Engineer: The target is the phage tail assembly chaperone from Pseudomonas.
Target sequence: MAKIKIAPAPTFGATVQIPRVGGESLAVGFTFKYLDRLALAAFIDQQQADAQVLVEGVDKRTVVEQAQAEIDVQVKNMLTVVDQWDFEDALGEDSLRALATTFAGAPEAVMSAYFQAYREARLGN
Starting nanobody, numbered sequentially along the chain: QVQLVESGGGLVQAGGSLRLSCAVSGRTSELFQLGWFRQAPGKEREFVAGIFLLIDYPYVADSAKGRFTISRDNAKNSVYLQMDSLKPEDTALYYCAADGEWSPGPLTADSPKLYWGQGTQVTVSS

Predicted structure:
Amino acid sequence: MAKIKIAPAPTFGATVQIPRVGGESLAVGFTFKYLDRLALAAFIDQQQADAQVLVEGVDKRTVVEQAQAEIDVQVKNMLTVVDQWDFEDALGEDSLRALATTFAGAPEAVMSAYFQAYREARLGN
Amino acid sequence: QVQLVESGGGLVQAGGSLRLSCAVSGRTSELFQLGWFRQAPGKEREFVAGIFLLIDYPYVADSAKGRFTISRDNAKNSVYLQMDSLKPEDTALYYCAADGEWSPGPLTADSPKLYWGQGTQVTVSS
């Protein structure tokens, strides 16, 4: 009888629906890095802190400057948890920035898919 | 795919209490936040309280601190708003809302992807 270790798989996969202006969503495969409970909590803490900084700066930025600041945070978050993807482009900071710039809804879709996996596991369905 | 049904509203005297309930059905595993908004006549809908479901973390608007408490019963797929020390300015239509898109920030009424209930009336008499 095989024994089960307390050792999570280091990654997991999900399909992300990338919204597009003027077209249907793209279904793209992603592989994500697993964060254990305390690491995931720390990631959420960092996202909340970064979101507060973005809100505090709104009145001090032009529309373009605000968009650039938001994209910087979005790329940072995706760099933290994305391990592989099914785009032809090599995964990296430049290509994640291109993703966030080209498809404005993509970073939220990626993060929603990431956190959805934890939501389903936590509910014990 | 998600339905929200509020209950528990009513008429109450100032200083009194009410407990609102929101029954959540459908694909509830898709949800990241639940919360309550309210809208008084002639005013914009305003945030009251929310809860991040993944981390079971409640938060309330400044106007509600010390008076209102949000909680949930995961087994019943329900969220509750306990309202104590009610004031006439709390008179409003109270809406349950659910967000199926991840956001690290508090619920906002202008998100186009929120699910909304039909609302339950709370009237606080002086």
């Amino acid at each position: 009888m095989a024994k089960i270790k307390i050792a999570p798989a280091p990654t997991f996969g999900a399909t992300v629906q990338i919204p597009r202006v003027g077209g249907e969503s793209l279904a793209v495969g992603f592989t994500f890095k697993y964060l254990d409970r305390l690491a995931l909590a720390a990631f959420i803490d960092q996202q909340q802190a970064d979101a507060q900084v973005l809100v505090e700066g709104v009145d001090k930025r032009t529309v373009v400057e605000q968009a650039q600041a938001e994209i910087d945070v979005q790329v940072k978050n995706m760099l933290t948890v994305v391990d592989q993807w099914d785009f032809e482009d090599a995964l990296g900071e430049d290509s994640l920035r291109a993703l966030a710039t080209t498809f404005a809804g993509a970073p939220e879709a990626v993060m929603s898919a990431y956190f959805q996996a934890y939501r389903e596991a936590r509910l014990g369905n | 795919q998600v339905q929200l049904v509020e209950s528990g509203g009513g008429l109450v005297q100032a200083g009194g209490s009410l407990r609102l309930s929101c029954a959540v059905s459908g694909r509830t595993s898709e949800l990241f936040q639940l919360g309550w908004f309210r809208q008084a006549p002639g005013k914009e809908r305003e945030f009251v309280a929310g809860i991040f479901l993944l981390i079971d973390y409640p938060y309330v608007a400044d106007s509600a601190k010390g008076r209102f408490t949000i909680s949930r019963d995961n087994a019943k797929n329900s969220v509750y708003l306990q309202m104590d020390s009610l004031k006439p300015e709390d008179t409003a239509l109270y809406y349950c809302a659910a967000d199926g898109e991840w956001s690290p920030g508090p619920l906002t009424a202008d998100s186009p992807k929120l699910y909304w209930g039909q609302g339950t009336q709370v009237t606080v008499s002086s």
The outcomes we discuss come from computed structures and predicted interface scores; no affinity has been measured.

Engineer: How would you describe the predicted impact of Leu31→Ile, in CDR1, on binding?

Analyst: Positive, most likely. The variant comes out plainly better than the starting sequence. Residue 31 makes a backbone hydrogen bond to the target's Arg119 before and after the mutation, while binder Ser29 loses its backbone hydrogen bond to target Gln116. These contacts don't explain the gain. Ile31 is carried forward in the parent sequence.

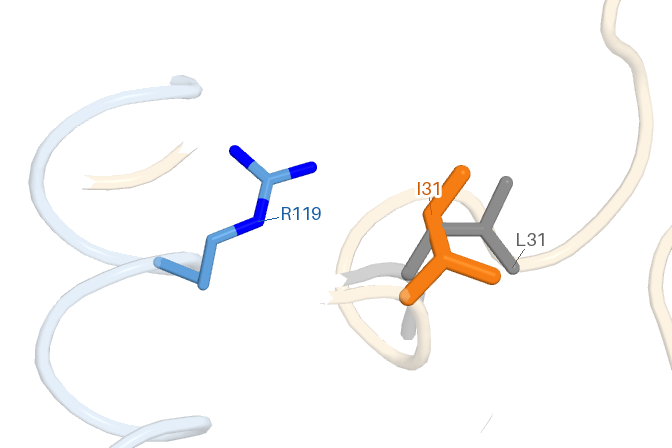
Close-up of Leu31→Ile, with the old side chain in gray, the new one in orange and the target's Arg119 in blue. Here and below, any dashes link polar atoms that lie close in one sampled model; the description keeps to bonds found in a majority of the models.

Engineer: Next is Glu30→Ser, also in CDR1. Is predicted binding to the target preserved in this variant?

Analyst: Yes, essentially preserved. Glu30 only grazes the target's Gln116, and so does Ser30. Swapping a charged side chain for a small polar one probably matters little where contact is this slight. The parent sequence keeps Glu30.

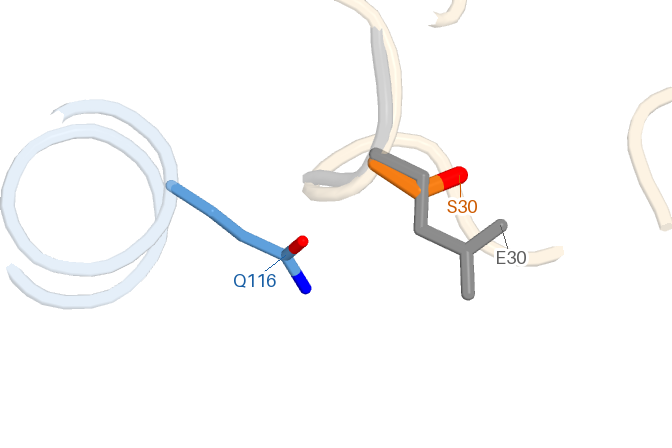
Close-up of Glu30→Ser, with the target's Gln116.

Engineer: Say what Ala109→Pro, in CDR3, is predicted to do to the interaction with the target.

Analyst: Nothing notable; the interaction is expected to hold. Neither Ala109 nor Pro109 has a lasting contact with the target, so there is probably little here for the mutation to disturb. The parent sequence is unchanged.

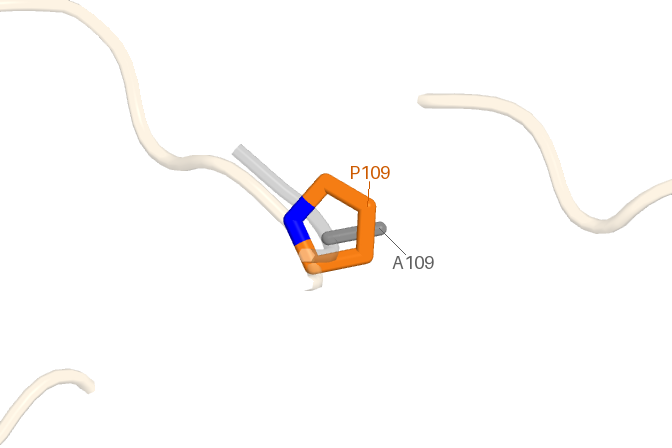
Close-up of Ala109→Pro; no target residue is close enough to be drawn.

Engineer: Now two mutations together: Ile31→Ser in CDR1 and Trp102→Leu in CDR3. When comparing with the parent sequence, has predicted binding improved?

Analyst: No, it declines sharply. In the parent sequence, Trp102 packs against the target's Ile44, Met111, Ser112 and Phe115, and hydrogen-bonds to Gln47 and, through its backbone, to Ser112. Ile31 supplies the backbone bond to Arg119. The variant's modelled placement is too uncertain to read new contacts from. Leucine is smaller than tryptophan and not aromatic, which may leave the nonpolar patch poorly filled, but the pair doesn't show which mutation does the harm. Neither is kept.

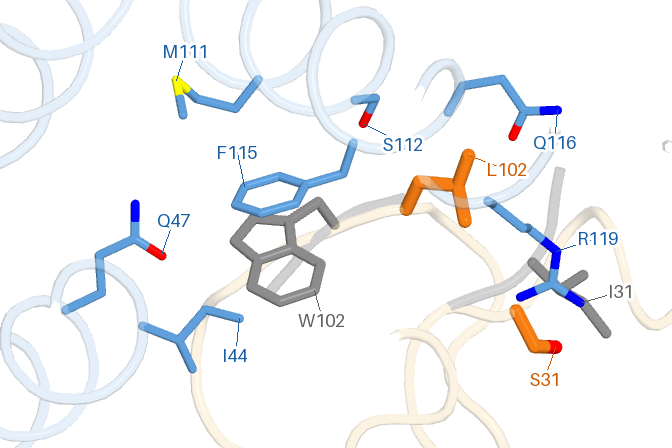
Close-up of Trp102→Leu and Ile31→Ser, with the target's Ile44, Gln47, Met111, Ser112, Phe115, Gln116 and Arg119.

Engineer: Take Ser29→Asp in CDR1 with Phe52→Tyr in CDR2. Does the pair compromise predicted recognition of the target?

Analyst: Yes, recognition is expected to suffer, by a plain margin. Ser29 packs against the target's Glu120. Asp29 still does, and gains a hydrogen bond to Gln116, but it also sets a negative charge near that glutamate. Repulsion between the two acids may outweigh the new bond. Residue 52 touches target Gln48 only lightly in either form. The mutations aren't separated, and both are dropped.

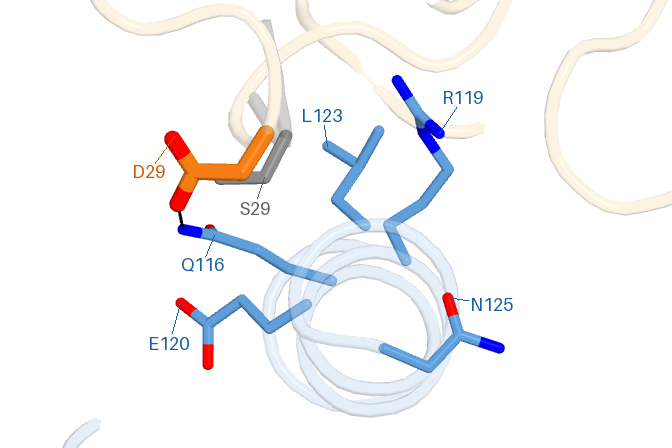
Close-up of Ser29→Asp, with the target's Gln116, Arg119, Glu120, Leu123 and Asn125.

Engineer: Where is the Leu53→Asp variant, changed in CDR2, predicted to land relative to the parent sequence?

Analyst: Far below it. Leu53 packs against the target's Arg119. Asp53 instead forms a salt bridge with that arginine and a backbone hydrogen bond to Arg122, while binder Phe32 loses its packing on Arg119. On paper the new contacts look attractive, so they don't account for the size of the drop. One possible reason is that the lost nonpolar packing is worth more than the added charge pairing. Leu53 stays.

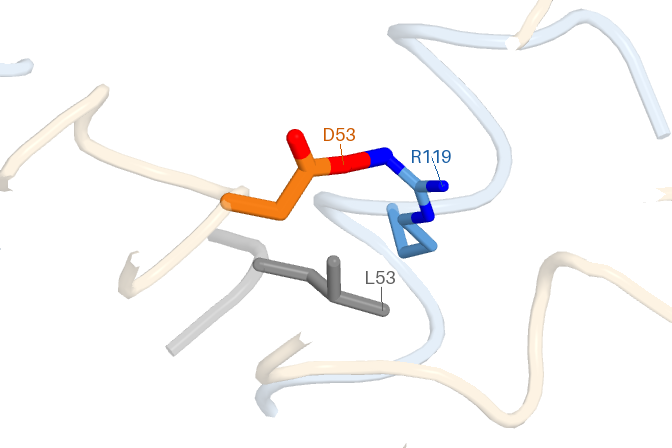
Close-up of Leu53→Asp, with the target's Arg119.

Engineer: At the same position, how would you describe the predicted impact of Leu53→Tyr on binding?

Analyst: Negative, most likely, and strongly so. Leucine's packing on target Arg119 is the contact at stake, and the model offers no reliable placement for the tyrosine variant. Tyrosine is bulkier than leucine and may not fit the same space, though that remains a guess. The parent sequence still carries Leu53.

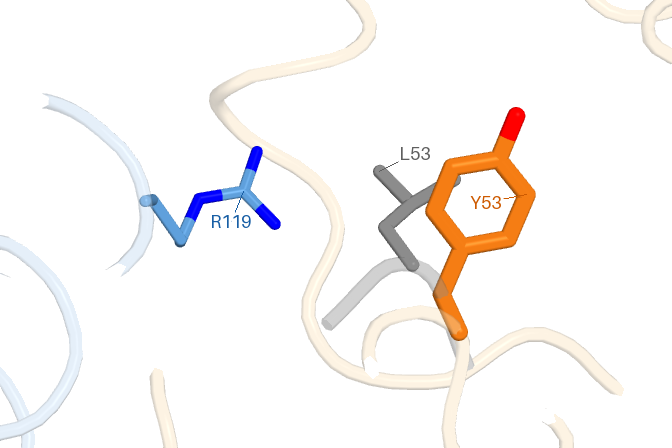
Close-up of Leu53→Tyr, with the target's Arg119.

Engineer: Consider Glu30→Arg in CDR1 together with Glu101→Gly in CDR3. Is predicted binding preserved in this variant?

Analyst: No, it's greatly reduced. Glu30 merely grazes target Gln116. Glu101 packs against target Glu108 despite their like charges. Glycine removes that repulsion, but also the side chain that does the packing, which may be part of the cost. The variant's pose is unreliable, and the two mutations can't be told apart. Both glutamates remain in the parent sequence.

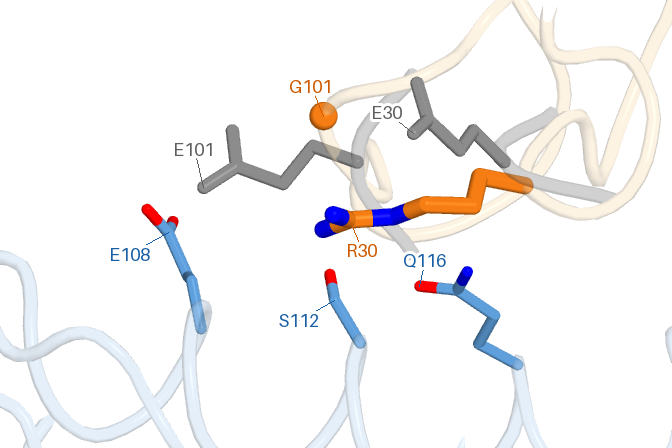
Close-up of Glu101→Gly and Glu30→Arg, with the variant laid onto the earlier design's pose and the target's Glu108, Ser112 and Gln116.

Engineer: Say what Ser29→Leu plus Glu30→Gln, neighbours in CDR1, is predicted to do to the interaction.

Analyst: It loosens the interaction considerably. Ser29's packing on the target's Glu120 disappears, and Leu29 makes only slight contact with Gln116 and Arg119. Gln30 grazes Gln116 much as Glu30 does. A larger nonpolar side chain may suit these polar and charged neighbours poorly, yet the contact changes look small beside the predicted loss. The parent sequence keeps both original residues.

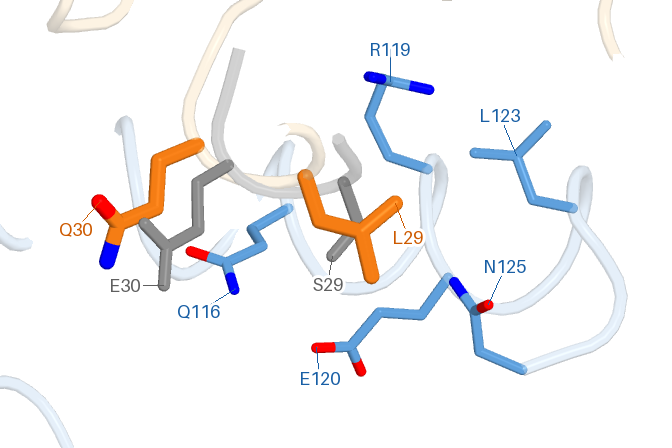
Close-up of Ser29→Leu and Glu30→Gln, with the target's Gln116, Arg119, Glu120, Leu123 and Asn125.

Engineer: In CDR2, Leu53→Ser is combined with Leu54→Glu. Compared with the parent sequence, is predicted binding improved?

Analyst: No, it falls a long way. Leu53 packs against target Arg119. Leu54 packs against Phe115, Tyr118, Arg119 and Arg122, with a backbone hydrogen bond to Arg122. No dependable pose emerges for the variant. Both mutations replace nonpolar side chains with polar or charged ones, probably sacrificing packing, but their shares of the loss are unknown. Both leucines stay.

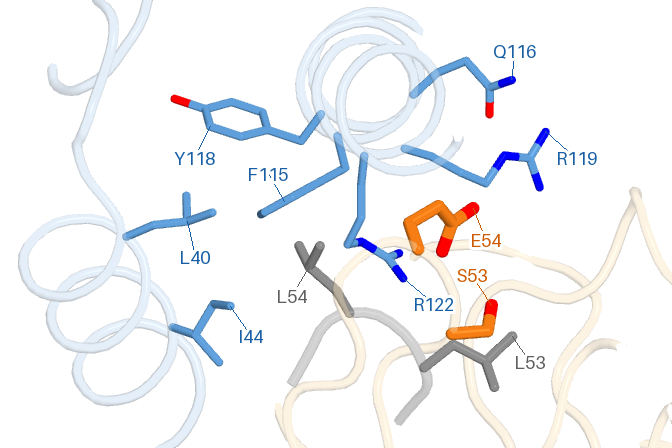
Close-up of Leu54→Glu and Leu53→Ser, with the target's Leu40, Ile44, Phe115, Gln116, Tyr118, Arg119 and Arg122.

Engineer: Does Ser29→Ala in CDR1, paired with Leu54→Tyr in CDR2, compromise predicted recognition?

Analyst: Yes, severely. The modelled pose shifts. Tyr54 keeps only the packing on target Phe115, and Ala29 trades packing on Glu120 for a backbone hydrogen bond to Arg119. Binder Phe52 and Ile55 gain contacts with the target's Ala51, Gln47 and Gln48, while Thr28 and Phe32 lose contacts with Arg119 and Gln116. The bulkier Tyr54 may be what disturbs the fit, but the pairing leaves that open. The parent sequence is unchanged.

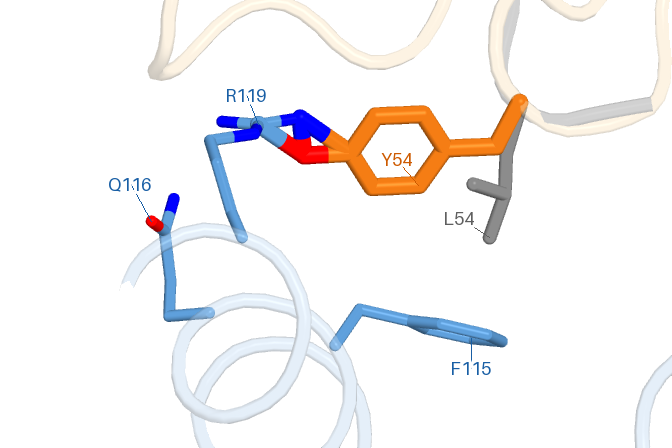
Close-up of Leu54→Tyr, with the old binder laid onto the new pose and the target's Phe115, Gln116 and Arg119.

Engineer: Where is the Gly105→Tyr variant, in CDR3, predicted to land relative to the parent sequence?

Analyst: On par. Gly105 has no lasting contact with the target, whereas Tyr105 packs against Ala51 and Val55. Binder Asp56 also gains a salt bridge with target Arg122. The contacts don't show why these additions bring no predicted benefit. Gly105 is retained.

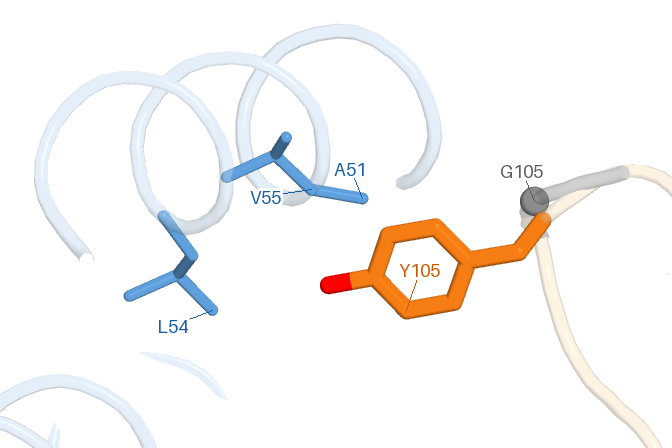
Close-up of Gly105→Tyr, with the target's Ala51, Leu54 and Val55.

Engineer: How would you describe the predicted impact of Tyr57→Lys in CDR2 with Asp99→Arg in CDR3?

Analyst: Positive, most likely, by a plain margin. Tyr57 has no steady contact with the target; Lys57 hydrogen-bonds to Gln48, a polar partner that suits it. Neither Asp99 nor Arg99 holds a steady contact. The new bond may contribute, but the mutations arrive together, so neither can claim the gain. Both Lys57 and Arg99 enter the parent sequence.

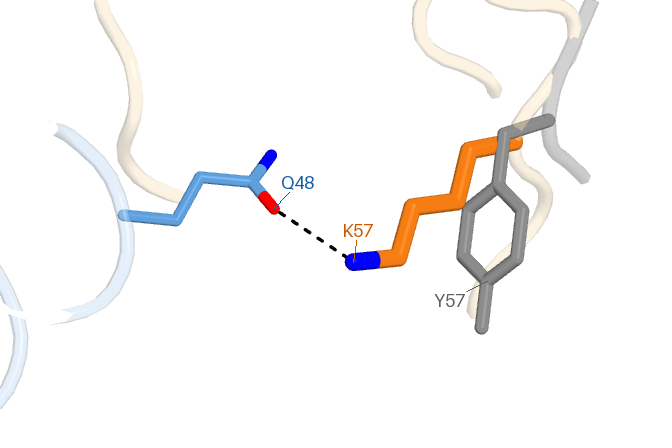
Close-up of Tyr57→Lys, with the target's Gln48.

Engineer: Is predicted binding preserved in the Asp56→Lys variant, again in CDR2?

Analyst: Yes, essentially preserved. Asp56 forms a salt bridge with target Arg122 in the parent sequence, and Lys56 makes no steady contact. Reversing the charge removes the salt bridge without a predicted penalty, so that bridge probably adds little. Asp56 stays.

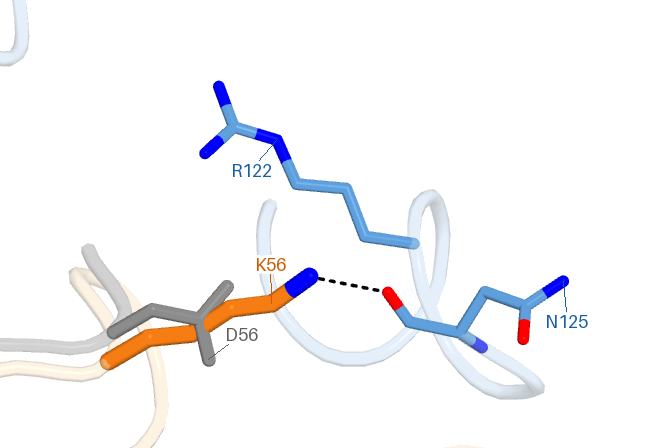
Close-up of Asp56→Lys, with the target's Arg122 and Asn125.

Engineer: Say what Lys57→Phe in CDR2 and Trp102→Tyr in CDR3 are together predicted to do to the interaction.

Analyst: They loosen it drastically. Phe57 loses the hydrogen bond to target Gln48. Tyr102 keeps the hydrogen bonds to Gln47 and Ser112 and still packs against Met111, Ser112 and Phe115, adding Gln47 but losing Ile44. Tyrosine's smaller aromatic surface may fill the patch less well, though the loss can't be assigned to either mutation. Lys57 and Trp102 are kept.

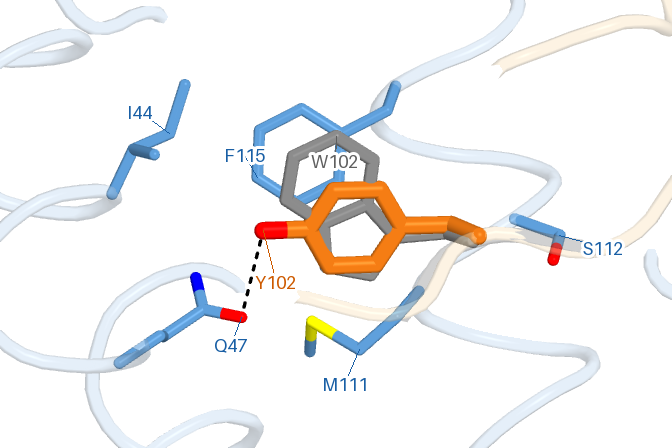
Close-up of Trp102→Tyr, with the target's Ile44, Gln47, Met111, Ser112 and Phe115.

Engineer: Two CDR3 mutations now: Glu101→His and Gly105→Arg. Compared with the parent sequence, has predicted binding improved?

Analyst: Yes, plainly. His101 still packs against target Glu108, without the glutamate's like charge. Arg105 packs against Ala51 and Val55, and binder Lys113 gains a salt bridge with Glu108. Easing the repulsion at Glu108 while keeping a side chain there is a plausible reason, but the pair leaves the credit shared. Both mutations join the parent sequence.

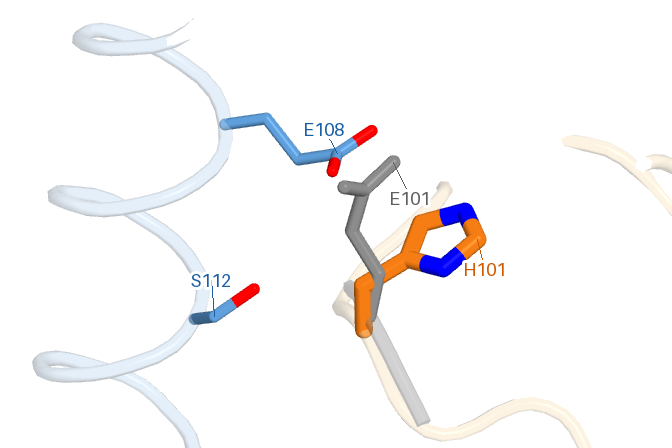
Close-up of Glu101→His, with the target's Glu108 and Ser112.

Engineer: Does Thr28→Asp in CDR1, together with Asp56→Gly in CDR2, compromise predicted recognition?

Analyst: No, recognition is expected to be unaffected. Asp28 retains the backbone hydrogen bond to target Arg119, which may be why the new side chain matters little. Asp56 only brushes Arg122 in this parent sequence, and Gly56 has no steady contact. Neither mutation is adopted.

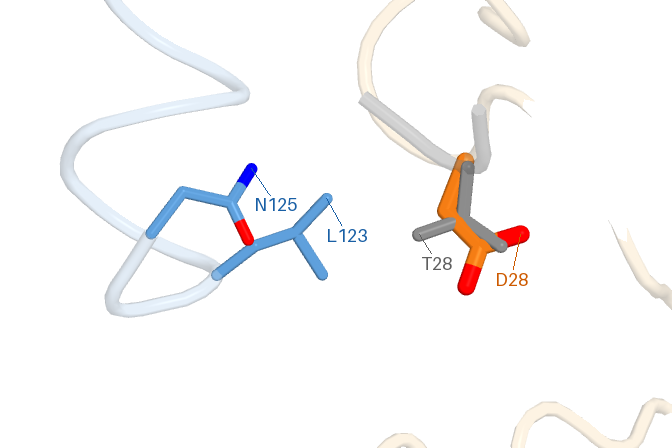
Close-up of Thr28→Asp, with the target's Leu123 and Asn125.

Engineer: Which sequence is the overall best?

Analyst: The one carrying Ile31, Lys57, Arg99, His101 and Arg105. It is predicted to bind far better than the starting nanobody, with a confident modelled interface.
Final sequence: QVQLVESGGGLVQAGGSLRLSCAVSGRTSEIFQLGWFRQAPGKEREFVAGIFLLIDKPYVADSAKGRFTISRDNAKNSVYLQMDSLKPEDTALYYCAARGHWSPRPLTADSPKLYWGQGTQVTVSS

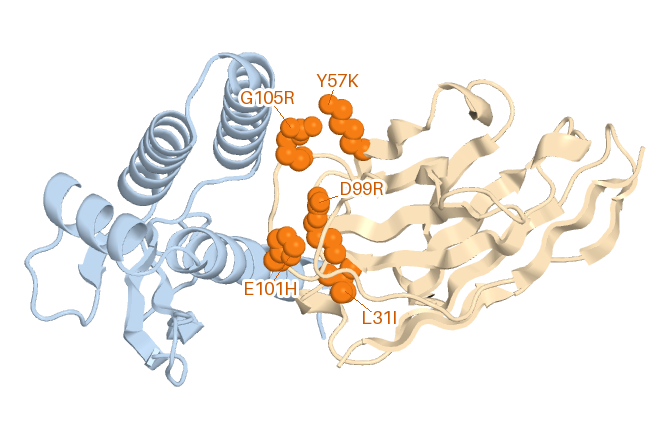
The whole final complex, with the target in pale blue, the binder in pale orange and the side chains that differ from the start as orange spheres.

Engineer: So what does this target want from a binder?

Analyst: The predictions favor a nonpolar core with well-matched charges around it. Leu53 has the clearest support: aspartate and tyrosine, each tried alone, both bring large losses, so a salt bridge to target Arg119 is no substitute for leucine. Leu54, packed around Phe115 and Tyr118, also looks best left alone, though its replacements were only tried in pairs. The same caution applies to Trp102, where a large aromatic side chain appears to suit the patch formed by Ile44, Met111 and Phe115.

In CDR1, isoleucine is favored at 31, and small, uncharged Ser29 beside Glu120 fares better than the paired variants with aspartate, leucine or alanine. Near Glu108, histidine at 101 looks preferable to glutamate, with Arg105 alongside; glycine at 101 appears only in a poor pair. Lys57 and Arg99 are favored together, not individually proven.

Positions 28, 56 and 109 tolerate the changes tried, and Glu30 tolerates serine, so they offer little predicted leverage. What to avoid is acid beside Glu108 or Glu120, polar or bulkier replacements for the CDR2 leucines, and trusting a new contact by itself: several variants gain one without any predicted improvement.